# Side-chain requirements of a minibinder against a Bacteroidales virulence protein

The target is a virulence protein from Bacteroidales, or possibly one domain of it.

Target sequence: MSRGIITISETDAVTMPTAPVWMMQFEIADLFGVFSCNVRKAIRAIYKNNELNEADTMRYIRQPDGISYDVYNLELVIAIAFRICSKESALFRRFIINEISTTKRETPVTLFVSCGRSNNRWYS

Starting binder sequence: GLYIFDFNFNGVPVRFVSENKKDIEKVKSALEAFAKGEFIEKDPEQRRMYKQIVIKLFKILFQ

Predicted structure:
């Protein structure tokens, strides 16, 4: 299975994959320059606080060798970046904002929102 | 009816829509606070909302 992996080069350049982002905890830890336990804590907090839906942001992969692992999508990786304090997470957050800011678009992006007590719903 | 709030997110026109006026007011408040450079550490709901907006915009623009 081809999985998109985000990396930051030694020159601080963020590389976005062409394949859909699906990253393991240790790959996210490597991206943000932290330990896997820091990533695991952030993931638990994101789901506990209903920031993102687990069913929509995580998948379980079973490999032919019998080893299984969880992978997390782009939305979850971005959410983790906002919970981790590191040079790399700050670079990634800045990259995300800059990419949004440099997009030229004539028609508005429309977002429908419904705020709940414990979660908000967004769609387009 | 529907309530609409149009906002320029760092050069990107975004239209927020809701059936609930209070929900639109929450979005507006969070975005205006962050646009002013006011980091509201005492209002975690505004911070959470800003993060959610950033995530949704990036996903839509770069899928």

All structures and binding effects described here are computed estimates that await experimental testing.

## The paired strand and the loop before it

The first variant, F9M with R15I, is a far poorer predicted binder than the starting design. Originally, binder Phe9 in the first strand rests against target Ile100, while binder Arg15 in the second forms backbone hydrogen bonds with target Val109 and Leu111. The variant cannot be placed reliably on the target, so neither mutation can be singled out. The starting sequence remains the working design.

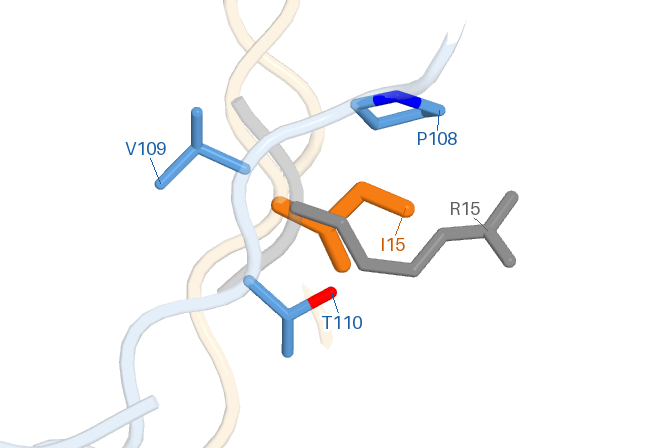
R15I beside target Pro108, Val109 and Thr110, with the old side chain in gray, the new one in orange and target residues in blue. Throughout, dashed lines are the polar contacts of just the one model drawn; a bond that most other predictions lack is treated as absent in the text.

N10P, in the loop between these strands, is favored by the calculation and enters the working design. Proline touches target Ser101, as asparagine did, but its neighbors shift. Binder Gly11 gains a backbone hydrogen bond with target Arg105, and binder Val12 leaves target Ile100 for Arg105 and Val109. The rigid proline ring may hold the loop in a shape that extends the pairing between the chains.

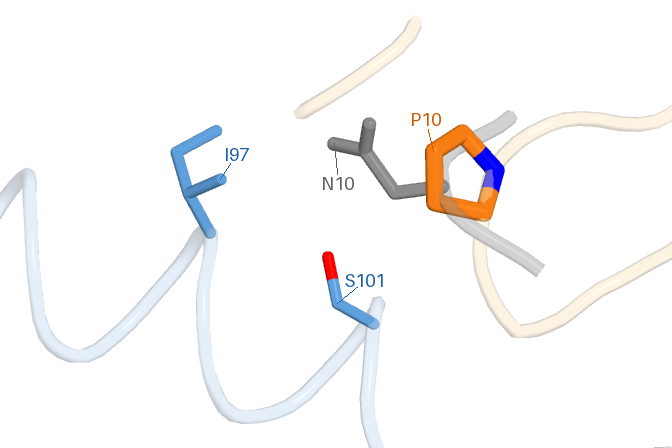
N10P with target Ile97 and Ser101.

Combining the reversion P10N with I55E is strongly disfavored. Binder Ile55, in the second helix, normally lies against target Glu75, Ile78 and Ala79, but now no dependable complex emerges. Because the starting design docks with Asn10, the glutamate is implicated. It probably brings a negative charge into a partly nonpolar site, next to the acidic Glu75.

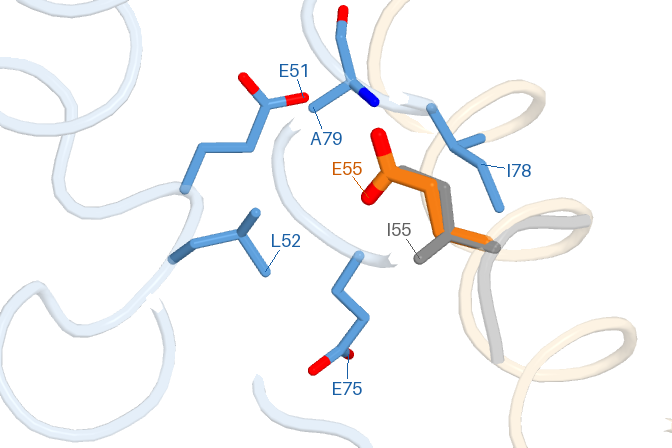
I55E among target Leu52, Glu75, Ile78 and Ala79.

With V12L in the second strand and I60Y in the second helix, the modelled interface deteriorates. Binder Val12 packs against target Arg105 and Val109, whereas leucine only grazes Val109. Binder Tyr60 keeps the isoleucine's contact with Val109, but binder Leu57 loses its own. Despite new contacts with target Thr110 and Phe95, one or both larger residues may disturb the fit around Val109.

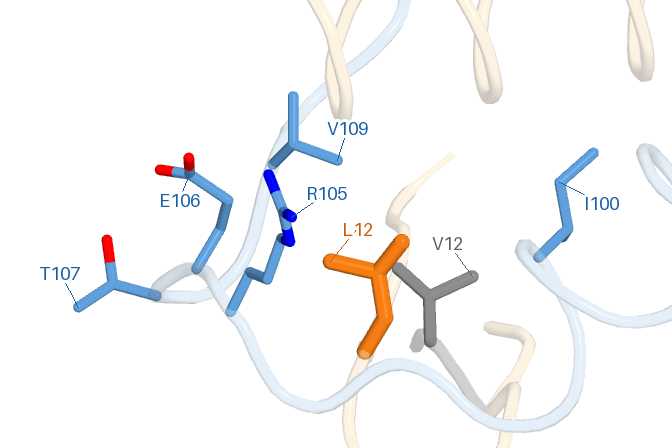
V12L near target Ile100, Arg105 and Val109.

P10D alone is far inferior by the score. The binder's proline sits against target Ser101, while the aspartate variant has no reliable placement from which to read contacts. Since the similarly sized asparagine supports a complex, the charge may matter more than the loss of the ring.

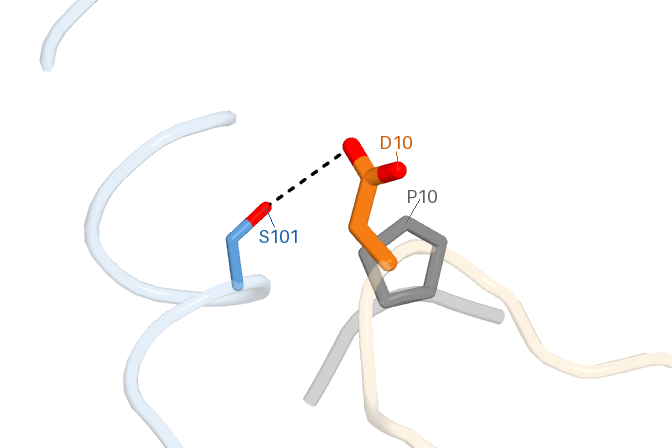
P10D next to target Ser101.

## The second helix and the loop–strand junction

The helix mutations Y50M, K51N and I55K together give a much poorer predicted binder. In the working design, binder Tyr50 touches target Ile97, and binder Lys51 forms a salt bridge with target Glu51 while lying along Phe82, near Arg83. The variant changes both and puts a charge in place of binder Ile55. Lost nonpolar packing could explain why it finds no convincing binding mode, though the three effects are inseparable.

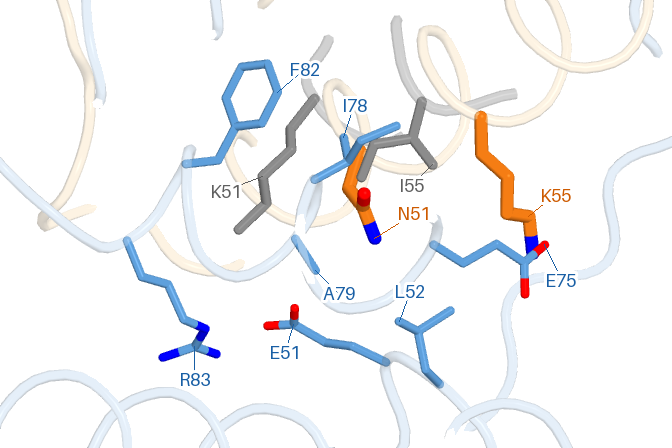
K51N and I55K with target Glu51, Glu75, Ile78, Ala79 and Phe82.

The calculation also strongly disfavors G11D, F16V and I55K in combination. Beforehand, binder Gly11 makes backbone hydrogen bonds with target Lys104 and Arg105, and binder Phe16 reaches from the second strand to target Leu111, Val113 and Trp122. Afterwards, the binder's position is uncertain. Restricting the glycine's backbone, removing the aromatic ring and charging position 55 are all plausible causes.

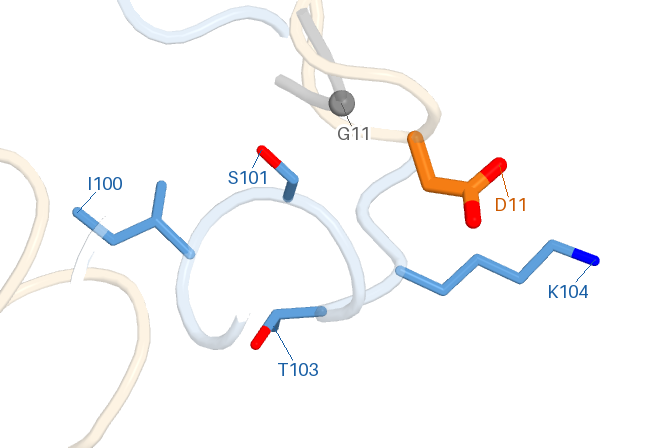
G11D near target Ile100, Ser101, Thr103 and Lys104.

Under P13S, the modelled interface deteriorates sharply. Binder Pro13, early in the second strand, leans on target Pro108 and hydrogen-bonds through its backbone to Val109. Serine could in principle make the same bond, yet it yields no trustworthy complex. This suggests that the ring itself matters, through packing, rigidity or both.

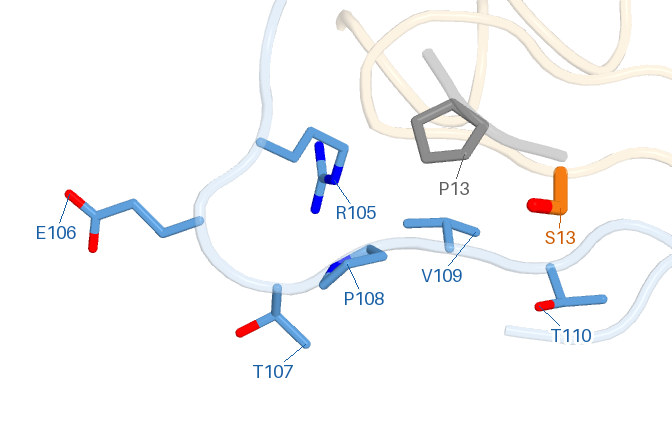
P13S alongside the target segment from Arg105 to Thr110.

The pair Q52E and I55T is greatly inferior by the score. Binder Gln52 hydrogen-bonds to the backbone of target Glu51 and touches Trp122. Glutamate lacks the amide's donor group, while threonine makes binder position 55 smaller and more polar. Either change might unseat the helix, but the variant's placement is too uncertain to tell.

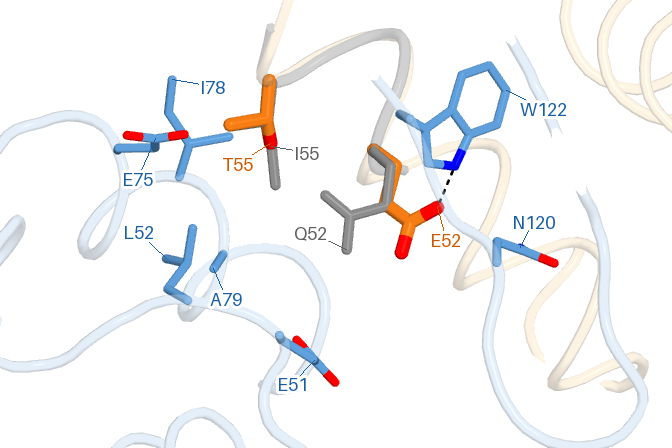
Q52E and I55T with target Glu51, Glu75, Ile78 and Trp122.

P10N with R48Q makes a poorer predicted binder. Binder Arg48 hydrogen-bonds to the backbone of target Asn49 and Asn50, whereas glutamine simply touches target Glu51. Binder Asn10 adds a backbone hydrogen bond to target Ser101, but the contacts that Gly11 and Val12 gained with proline disappear. That reversal may account for the decline without any need for arginine. The working design still carries only N10P.

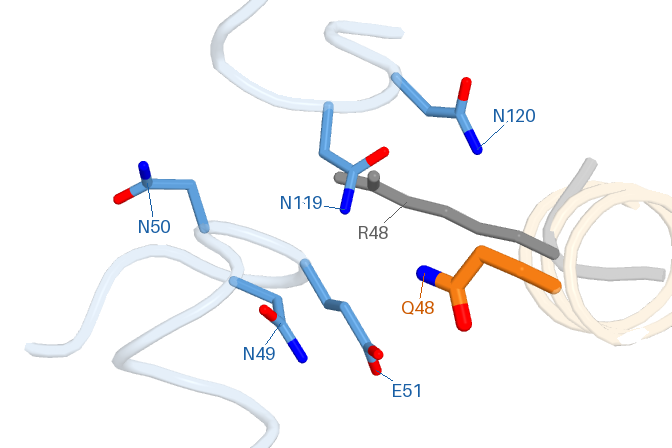
R48Q near target Asn49, Asn50 and Glu51.

## The helix face between target Glu99 and Trp122

The modelled interface improves with R48A and F58Y, and both are carried forward. Binder Ala48 gives up the arginine's hydrogen bonds and has no stable target contact. Binder Tyr58 loses the phenylalanine's contact with target Met16, keeps Leu74, Ile78, Ile96, Glu99 and Ile100, and adds a hydrogen bond to Glu99. Binder Gly11 and Phe62 also reach target Thr103. Tyrosine seems suited to a hydrophobic pocket with a polar rim, although its contribution is not isolated.

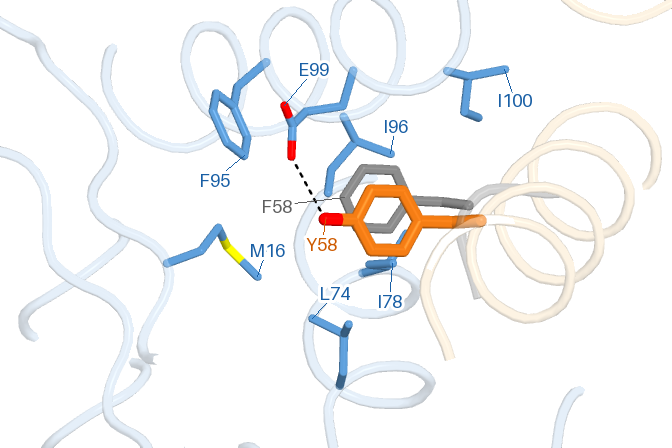
F58Y among target Met16, Leu74, Ile78, Ile96, Glu99 and Ile100.

A variant bearing I40M and K56E is superior by the score and becomes the working design. Binder position 40, in a loop, has no steady partner before or after. At binder position 56, glutamate forfeits the lysine's salt bridge with target Glu75, but stays against Trp122 and adds Leu111. Binder Phe39 and Ile55 gain target Phe82 and Leu52, respectively, while Pro10 and Val12 lose some packing. The new contacts may outweigh the salt bridge, but they do not reveal which mutation helps.

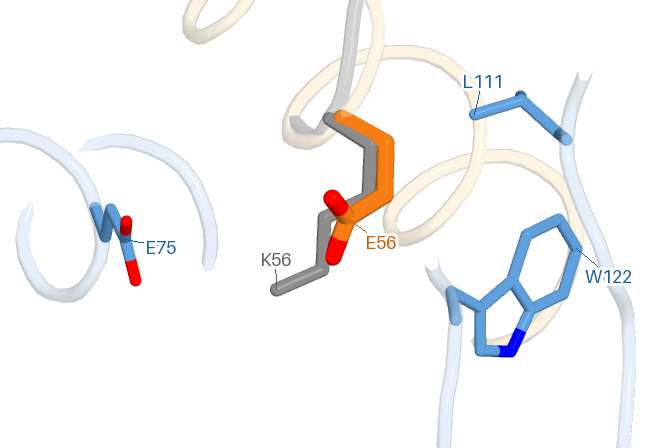
K56E with target Glu75, Leu111 and Trp122.

I55H by itself is heavily disfavored by the calculation. The binder's isoleucine contacts target Leu52, Glu75, Ile78 and Ala79. Histidine retains only Glu75, to which it hydrogen-bonds, and binder Phe16 also parts from target Trp122. A polar bond apparently cannot replace the nonpolar packing here, a reading consistent with the earlier glutamate, lysine and threonine variants.

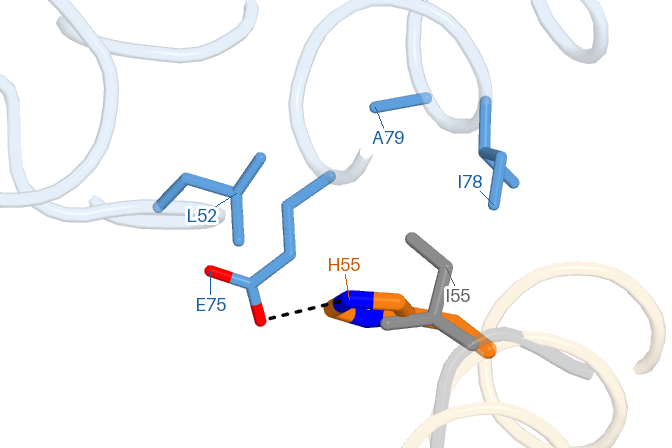
I55H beside target Leu52, Glu75, Ile78 and Ala79.

Further along the helix, L57A produces a far poorer predicted binder. Binder Leu57 touches target Val109, on the strand that pairs with the binder, and with alanine no well-defined complex is obtained. So modest a contact hardly explains the size of the effect. The leucine may also brace the binder's helix against its own strands.

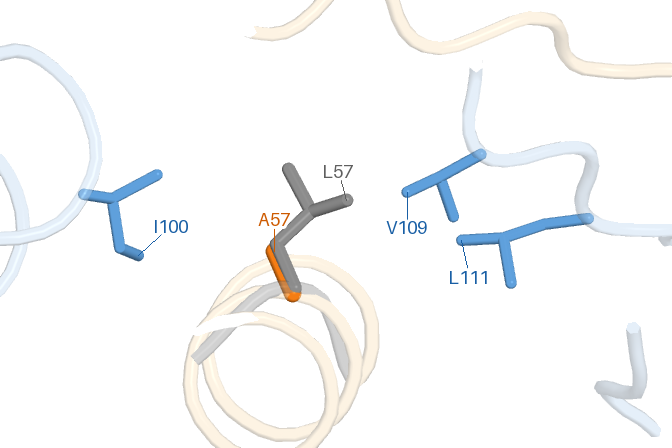
L57A near target Ile100, Val109 and Leu111.

## The surface around target Phe82

The calculation favors the combination of Y50F, K51M and Q52R, and all three join the working design. Binder Phe50 keeps the tyrosine's contacts with target Phe82 and Ile97. Binder Met51 lies against target Glu51, Ala79 and Phe82 as lysine did, without the salt bridge. Binder Arg52 remains on target Trp122 and adds hydrogen bonds to Asn120, including its backbone. Elsewhere, binder Pro10 and Val12 recover packing while Phe16 and Leu57 lose some. The gain could reflect a less polar cover for Phe82, the arginine's longer reach, or both.

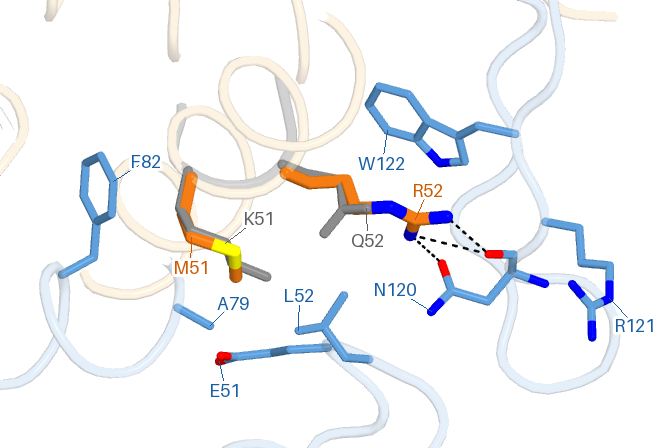
K51M and Q52R with target Glu51, Ala79, Phe82, Asn120 and Trp122.

When V17I, R47W and I55Y are introduced together, the modelled interface deteriorates severely. Binder Ile17 preserves the strand pairing and the contact with target Phe112, adding Thr110. Binder Trp47 avoids the arginine's closeness to target Arg83 and hydrogen-bonds to the backbone of Phe82. Binder Tyr55, however, keeps only target Ile78 of the isoleucine's partners. A poorly fitting ring at 55 is the likeliest cause, though this variant cannot establish it.

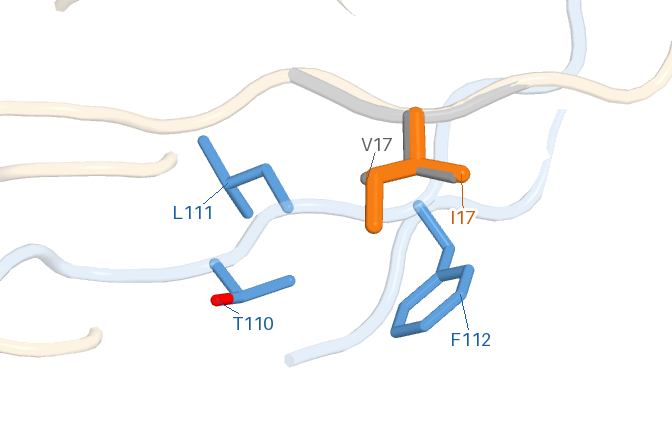
V17I alongside target Thr110, Leu111 and Phe112.

The reversion M40I is about level by the score, and the working design keeps methionine. In this background, binder Met40 touches target Phe82 and Arg93, whereas isoleucine makes no lasting contact. Binder Leu57 also loses target Leu111. The methionine's contacts therefore seem to contribute little.

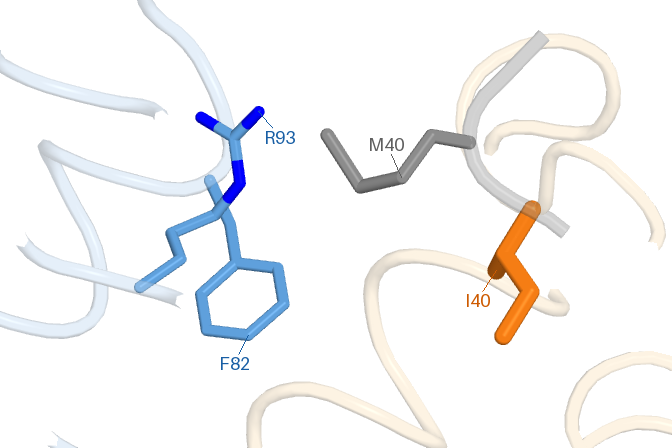
M40I near target Phe82 and Arg93.

## The interface as a whole

The best design carries N10P, I40M, R48A, Y50F, K51M, Q52R, K56E and F58Y. It is a far better predicted binder than the starting design, and its interface is modelled with confidence.

Final binder sequence: GLYIFDFNFPGVPVRFVSENKKDIEKVKSALEAFAKGEFMEKDPEQRAMFMRIVIELYKILFQ

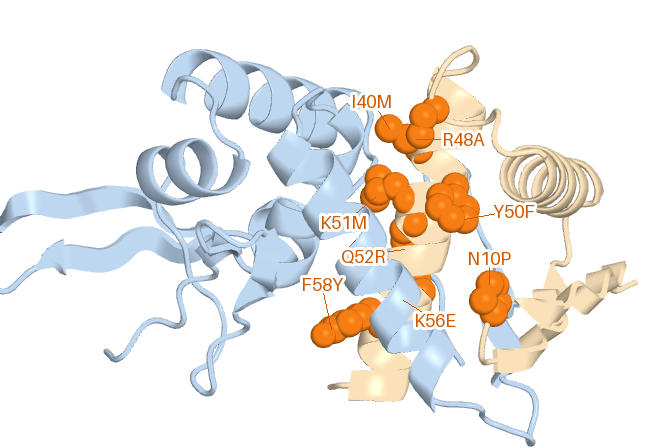
The final complex, with the target in pale blue, the binder in pale orange and side chains that differ from the start as orange spheres.

The predictions favor a binder that pairs a strand with the target and lays a largely hydrophobic helix face beside it. Binder Pro13, Arg15 and Val17 supply backbone bonds to target Val109, Leu111 and Val113, and binder Gly11 continues the pairing into the loop. Single mutations support proline at both 10 and 13.

On the binder's helix, the calculation prefers branched aliphatic residues, with Ile55 against target Leu52, Ile78 and Ala79, and Leu57 toward the target strand. Combined mutations lend less direct support to nonpolar Phe50 and Met51 over target Phe82, and to Arg52 reaching target Asn120 and Trp122. The same holds for the aromatic Tyr58 by target Leu74, Ile96 and Ile100, although its hydrogen bond to Glu99 is absent from the final model. Binder position 40 accepts either residue tried, and the polar bonds of Arg48, Lys51 and Lys56 appear dispensable.

The predictions argue against aspartate at binder position 10, serine at 13, alanine at 57 and enlarging 12 and 60 together. Most consistently, they disfavor variants that put a charged, polar or aromatic residue in place of Ile55.